A phenylalanine in a loop, flanked by an aspartate and a proline, marks one side of the binding site on the target, a SLAP domain-containing protein from Bacillaceae. Much of the rest is formed by strands bearing both hydrophobic and polar side chains. The binder is a nanobody, and each candidate mutates the best design so far, the incumbent. All structures and outcomes here come from computational prediction, and real binding may differ.

Target sequence: MQQLQFEASWQKSLSAKDRDLIETIFNETRYSGDFPVVFSSIREAINYKKDLLITVLVHNFSSSPLTFENIRLVYLNGQDVLADYTFTLPALIIPPYTSMPWTLIFPEGSYTAATSPLKGRLEIHD

Starting nanobody: QVKLEESGGGSVQAGGSLRLSCAASGHTSSIPYMGWFRQVPGKEREGVARIRTSDGETWYADSVRDRFTISQDNAKNTVYLQMNSLKLEDTAIYYCTLSQYDVRLRPSLFGVWGQGTQVTVSS

Residues are numbered sequentially along each chain, without an antibody numbering scheme. In the starting model, the nanobody's N-terminus and CDR1 meet target D34 and F35. CDR3 also rests on F35, and forms backbone hydrogen bonds with target I124 and D126.

The first candidate carries S99->F and R104->E in CDR3, and is a far poorer predicted binder. In the incumbent, S99 only grazes target F35, while R104 lies against target D126 and hydrogen-bonds to it through the backbone. The mutant has no reliable pose. Glutamate may repel D126, but the added bulk at 99 could also be responsible.

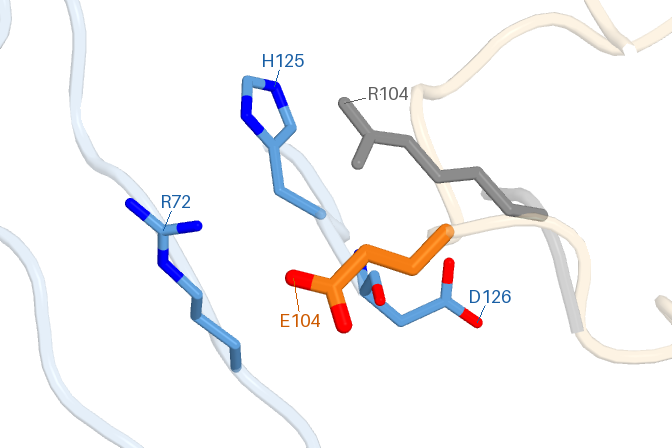
R104->E overlaid on the incumbent's pose, with the old side chain gray, the new one orange and target R72, H125 and D126 blue. Only one of the repeated predictions is pictured each time, with dashes for its possible hydrogen bonds; the description keeps to bonds found in a majority of the models.

With S99->D and D102->I, predicted binding is greatly reduced. Binder D102 pairs its backbone with target I124 and D126 and rests against H125; the mutant cannot be placed with confidence. A branched hydrophobic side chain may suit this polar spot poorly, and aspartate at 99 puts a charge near the target's F35 ring.

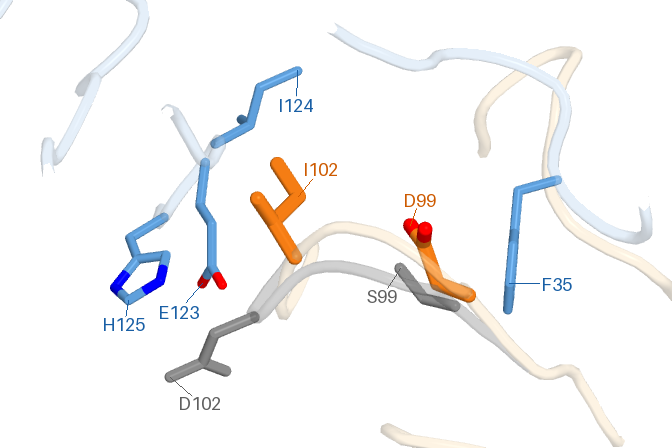
D102->I and S99->D on the incumbent's pose, with target F35, E123, I124 and H125.

The CDR3 pair L98->F and R106->Y is strongly disfavored by the calculation. L98 sits against target F35, while R106 lies along target I71 and hydrogen-bonds to the backbone of E69 and N70. Tyrosine lacks arginine's flexibility and multiple hydrogen-bond donors, a possible reason that no dependable pose emerges, though phenylalanine might also crowd F35.

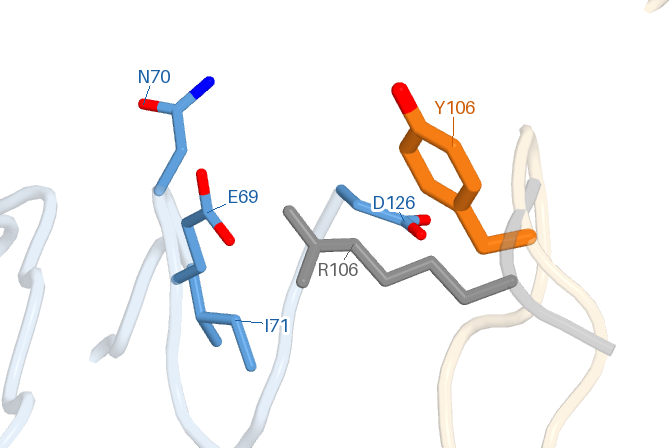
R106->Y superimposed on the incumbent, near target E69, N70, I71 and D126.

Combining L98->M with D102->Y is predicted to weaken binding. The original residues touch target F35 and H125 respectively, and the placement of their replacements is uncertain. Methionine stays hydrophobic, whereas tyrosine swaps a small acid for a large ring, but their effects cannot be separated.

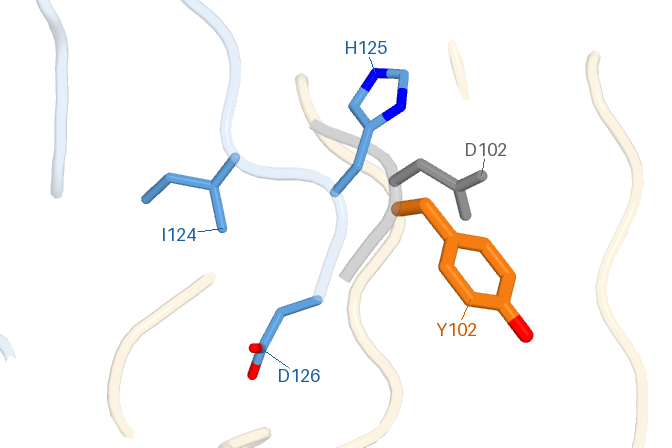
D102->Y beside target I124, H125 and D126.

S99->M with R106->Y gives a poorer predicted binder. No clear pose shows what replaces serine's light touch on target F35 or arginine's bonds to the target backbone. A second loss involving R106->Y casts suspicion on it, although it again has a partner.

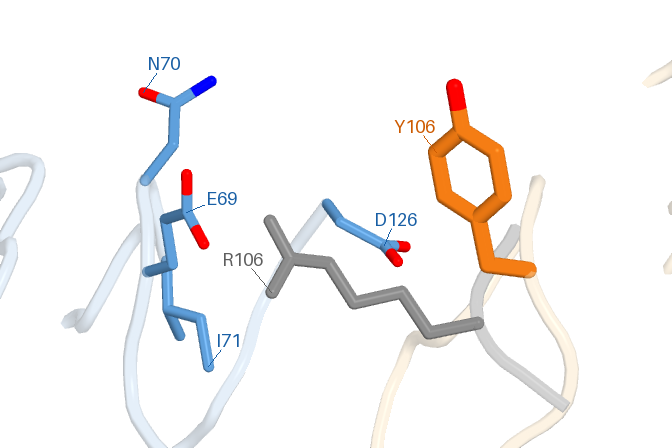
R106->Y laid onto the incumbent's pose, among target E69, N70, I71 and D126.

Under Y101->S and V103->P, the modelled interface deteriorates sharply. In CDR3, Y101 contacts target F39, E123 and I124 and hydrogen-bonds to the F39 backbone, while V103 leans on I124. The mutant finds no convincing pose. Serine is probably too short to make those contacts, and proline may distort the backbone next to binder D102.

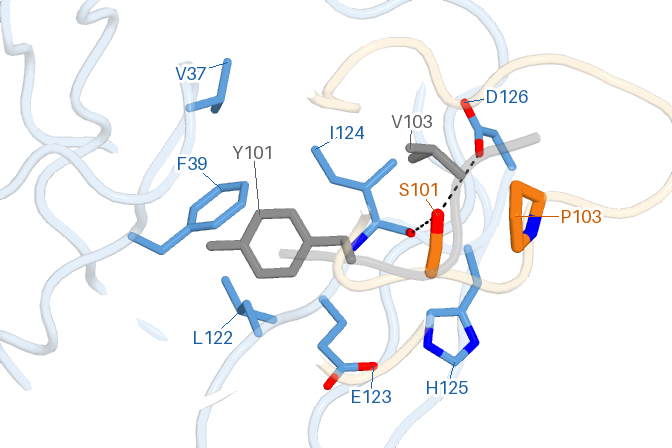
Y101->S and V103->P with target V37, F39 and L122 through D126.

R106->G and F110->I together are predicted to weaken binding greatly. Glycine removes the side chain that reaches target E69, N70 and I71, and isoleucine replaces a CDR3 ring that only brushes target P36. Either could unsettle the loop, but the mutant's pose is too uncertain to tell.

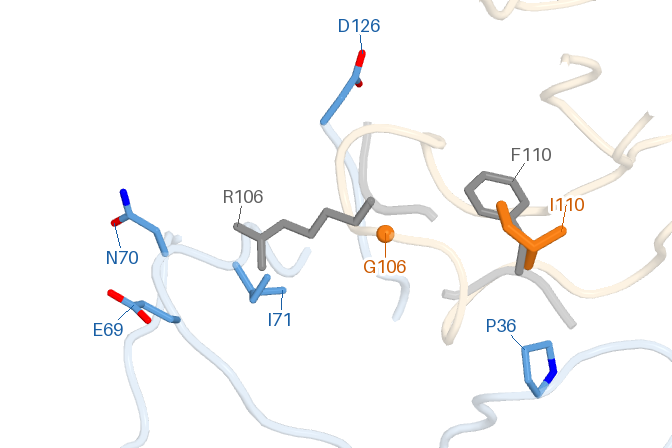
R106->G and F110->I with target P36, E69, N70, I71 and D126.

With F110->Y alone, the modelled interface improves. Tyrosine brushes target P36 just as phenylalanine does, and the contacts change elsewhere. Binder V2 gains a backbone hydrogen bond to target D34, and binder Y101 bonds to the backbone of target V37. Binder R106 leaves target E69 and I71 and forms a salt bridge with D126. The added hydroxyl seems to act indirectly, perhaps by reseating CDR3. This candidate becomes the incumbent.

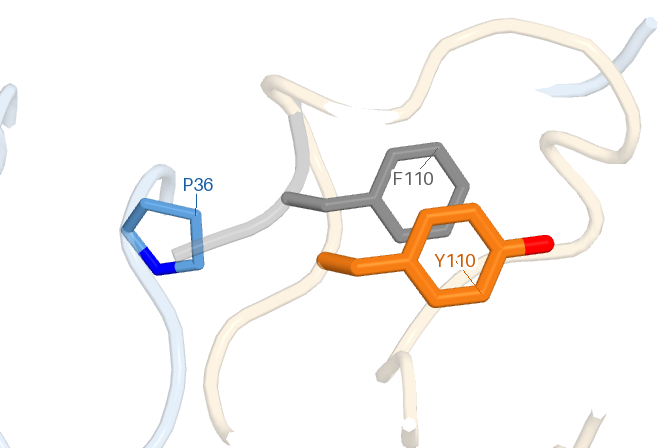
F110->Y next to target P36.

V103->K makes a much poorer predicted binder. Valine offers a compact hydrophobic surface to target I124, and with lysine there is no trustworthy pose. Since the mutation comes alone, the loss belongs to it, plausibly because a long, charged side chain fits badly against isoleucine.

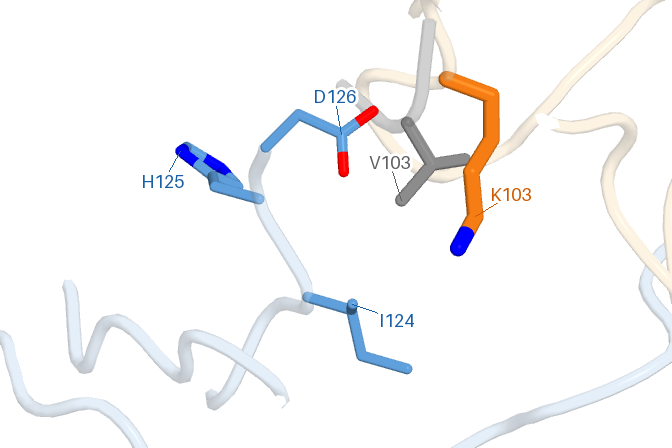
V103->K overlaid on the incumbent, with target I124, H125 and D126.

The calculation strongly disfavors L98->H with R106->H. L98 supplies hydrophobic contact with target F35, and R106 now bonds to the target's N70 backbone and pairs with D126. The mutant's position is unresolved. Histidine is more polar than leucine, shorter than arginine and usually neutral, so it may fill neither role.

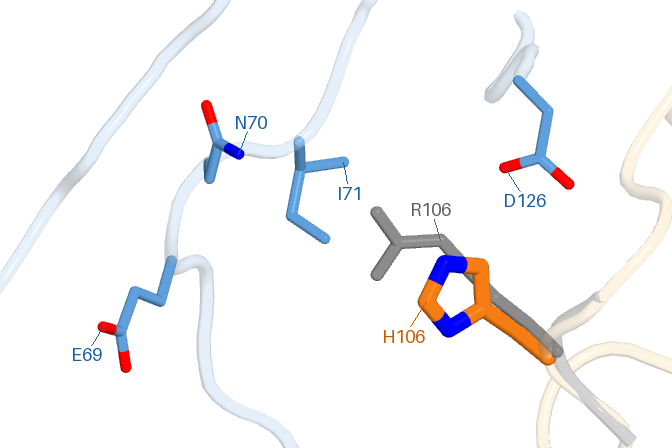
R106->H on the incumbent's pose, with target E69, N70, I71 and D126.

Predicted binding is much reduced by D102->Y and R104->K. Both original residues hydrogen-bond to target D126 through their backbones, and D102 also touches H125. Such bonds can survive a substitution in principle, yet no reliable pose results, suggesting that side chains help position this stretch.

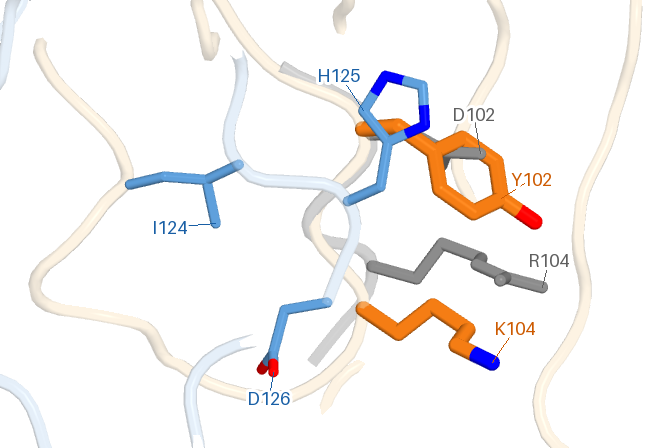
D102->Y and R104->K alongside target I124, H125 and D126.

On its own, D102->Q is predicted to weaken binding. Glutamine keeps the contacts with target H125 and D126 and adds backbone pairing with I124, while binder R106 regains target E69 and I71. However, binder Y101 loses its bond to target V37, and binder R104 and L105 lose their backbone bonds to D126. These neighboring losses may outweigh the gains.

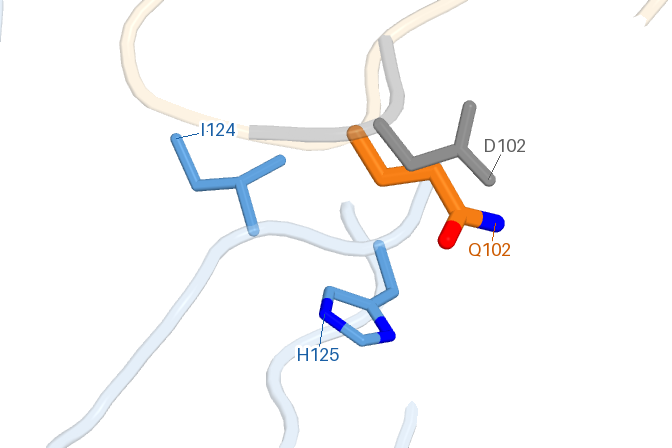
D102->Q near target I124 and H125.

L98->I with R104->K yields a better predicted binder. Isoleucine keeps leucine's contact with target F35, and lysine keeps both the positive charge and the backbone bond to target D126. Binder R106 loses its salt bridge, so the contacts do not explain the gain. Both mutations join F110->Y in the incumbent.

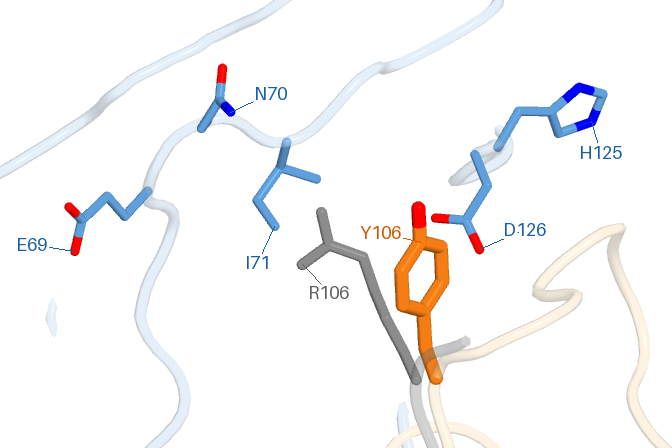
That is not shown here.



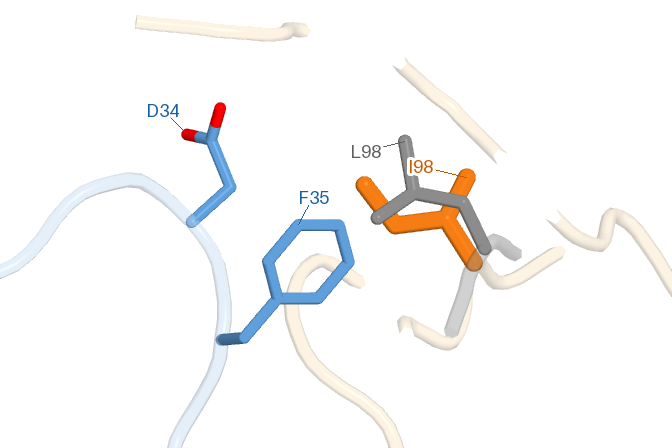
L98->I beside target D34 and F35.

One candidate belongs just before that pair, when the incumbent carries only F110->Y: with R106->Y and G111->E, the modelled interface deteriorates severely. R106 bonds to target N70 and D126 there, and G111 in CDR3 skims target D34, F35 and P36. The mutant has no dependable pose. Tyrosine cannot keep the salt bridge, and glutamate may crowd the target loop or repel D34. Neither mutation is kept.

Added to the incumbent with I98, K104 and Y110, the CDR3 mutations Y101->Q and L109->V are strongly favored by the calculation. Tyrosine lies against target F39, E123 and I124; glutamine keeps the I124 contact and hydrogen-bonds to the backbones of target V37 and I124. At 109, leucine's contacts with V37 and I124 give way to valine's light touch on target P36. Binder T28 and S29 gain hydrogen bonds to target D34, while binder V2 loses its bond there, V112 leaves D34 and R106 releases target N70. An amide that can both donate and accept hydrogen bonds plausibly suits the two target strands, though neither mutation is tested alone. Both are carried forward.

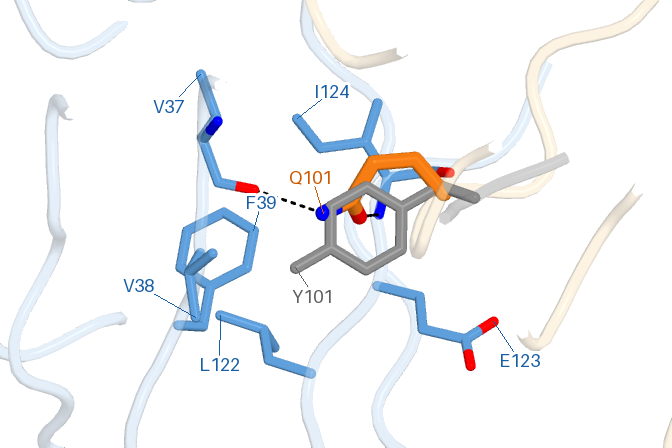
Y101->Q with target V37 through F39 and L122 through I124.

Predicted binding is reduced by S99->N and D102->Q. Asparagine grazes target F35 as serine does. Glutamine preserves the backbone pairing with target I124 and D126 and adds a hydrogen bond to H125. The contacts leave the loss unexplained, but it agrees with the result for D102->Q alone.

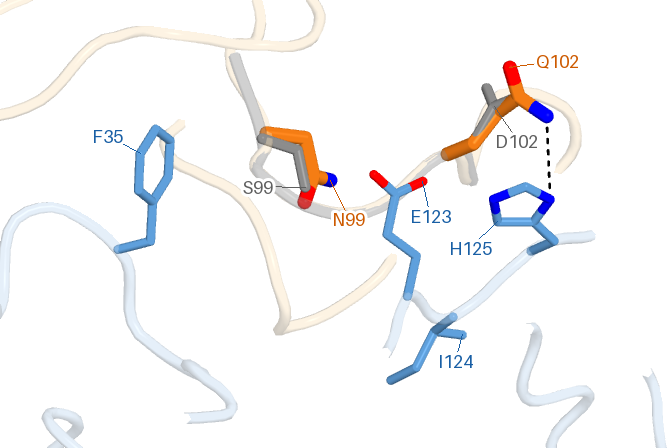
D102->Q and S99->N with target F35, E123, I124 and H125.

In CDR1, G26->I and Y33->I make a poorer predicted binder. G26 skims target D34, and Y33 both touches and hydrogen-bonds to target E123, whereas neither isoleucine holds a steady contact. The pose shifts: binder T28 loses its bonds to D34, which bonds to binder Q1 and V2 instead. Losing the tyrosine hydroxyl is one plausible cause.

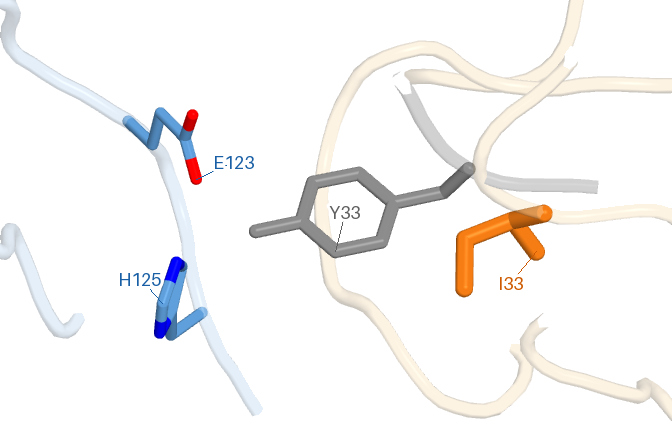
Y33->I near target E123 and H125.

S99->I with Y110->F is predicted to weaken binding greatly. S99 has little contact with target F35, but Y110 now nestles against target V37 and I124. The mutant cannot be placed reliably. This fits the earlier preference for tyrosine, although isoleucine at 99 may contribute.

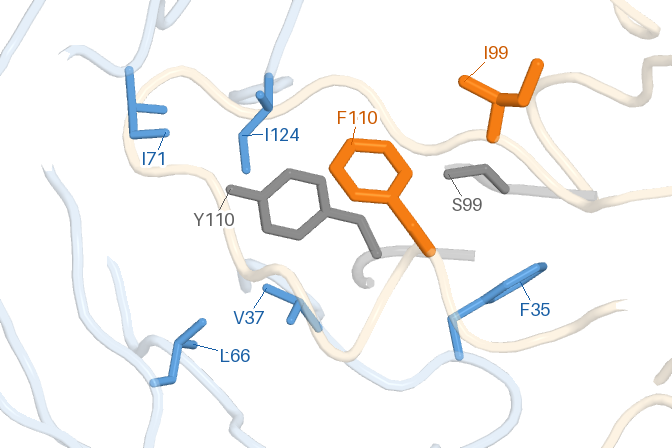
Y110->F and S99->I overlaid on the incumbent, with target F35, V37, L66, I71 and I124.

The best design overall carries L98->I, Y101->Q, R104->K, L109->V and F110->Y. It is a far better predicted binder than the starting nanobody, with a confidently modelled interface.

Final nanobody: QVKLEESGGGSVQAGGSLRLSCAASGHTSSIPYMGWFRQVPGKEREGVARIRTSDGETWYADSVRDRFTISQDNAKNTVYLQMNSLKLEDTAIYYCTISQQDVKLRPSVYGVWGQGTQVTVSS

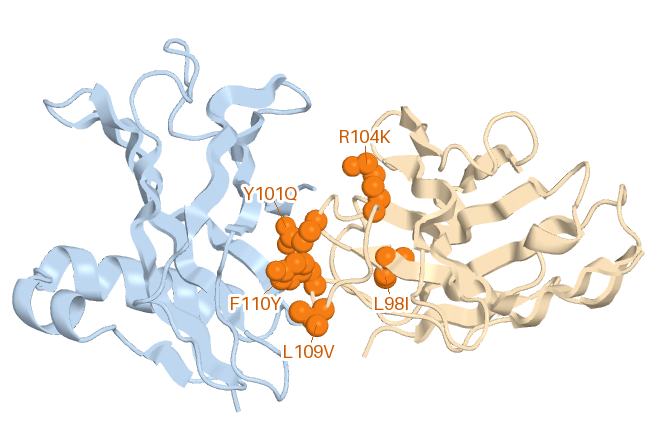
The final complex, with the target pale blue, the nanobody pale orange and side chains that differ from the start as orange spheres.

The predictions favor a binder that covers the target's hydrophobic side chains while hydrogen-bonding to the nearby backbone. Binder I31, I98, Q100 and V112 surround target F35. Binder Y110 covers target V37 and I124, with tyrosine preferred to phenylalanine, and the small hydrophobic V103 also meets I124. An amide at 101, introduced together with valine at 109, links the V37 and I124 backbones, while binder D102 pairs its backbone with target I124 and D126.

Around this core, the predictions favor polar partners: the hydroxyl-bearing T28 and S29 for target D34, Y33 for target E123, R52 and S54 in CDR2 for target Q79, and the positive K104 for target D126. They disfavor lysine at binder position 103 and glutamine at 102. Every candidate replacing binder S99 or R106 also fares worse, as do those placing glutamate at 104 or 111, but those mutations always come in pairs, so their individual costs remain uncertain.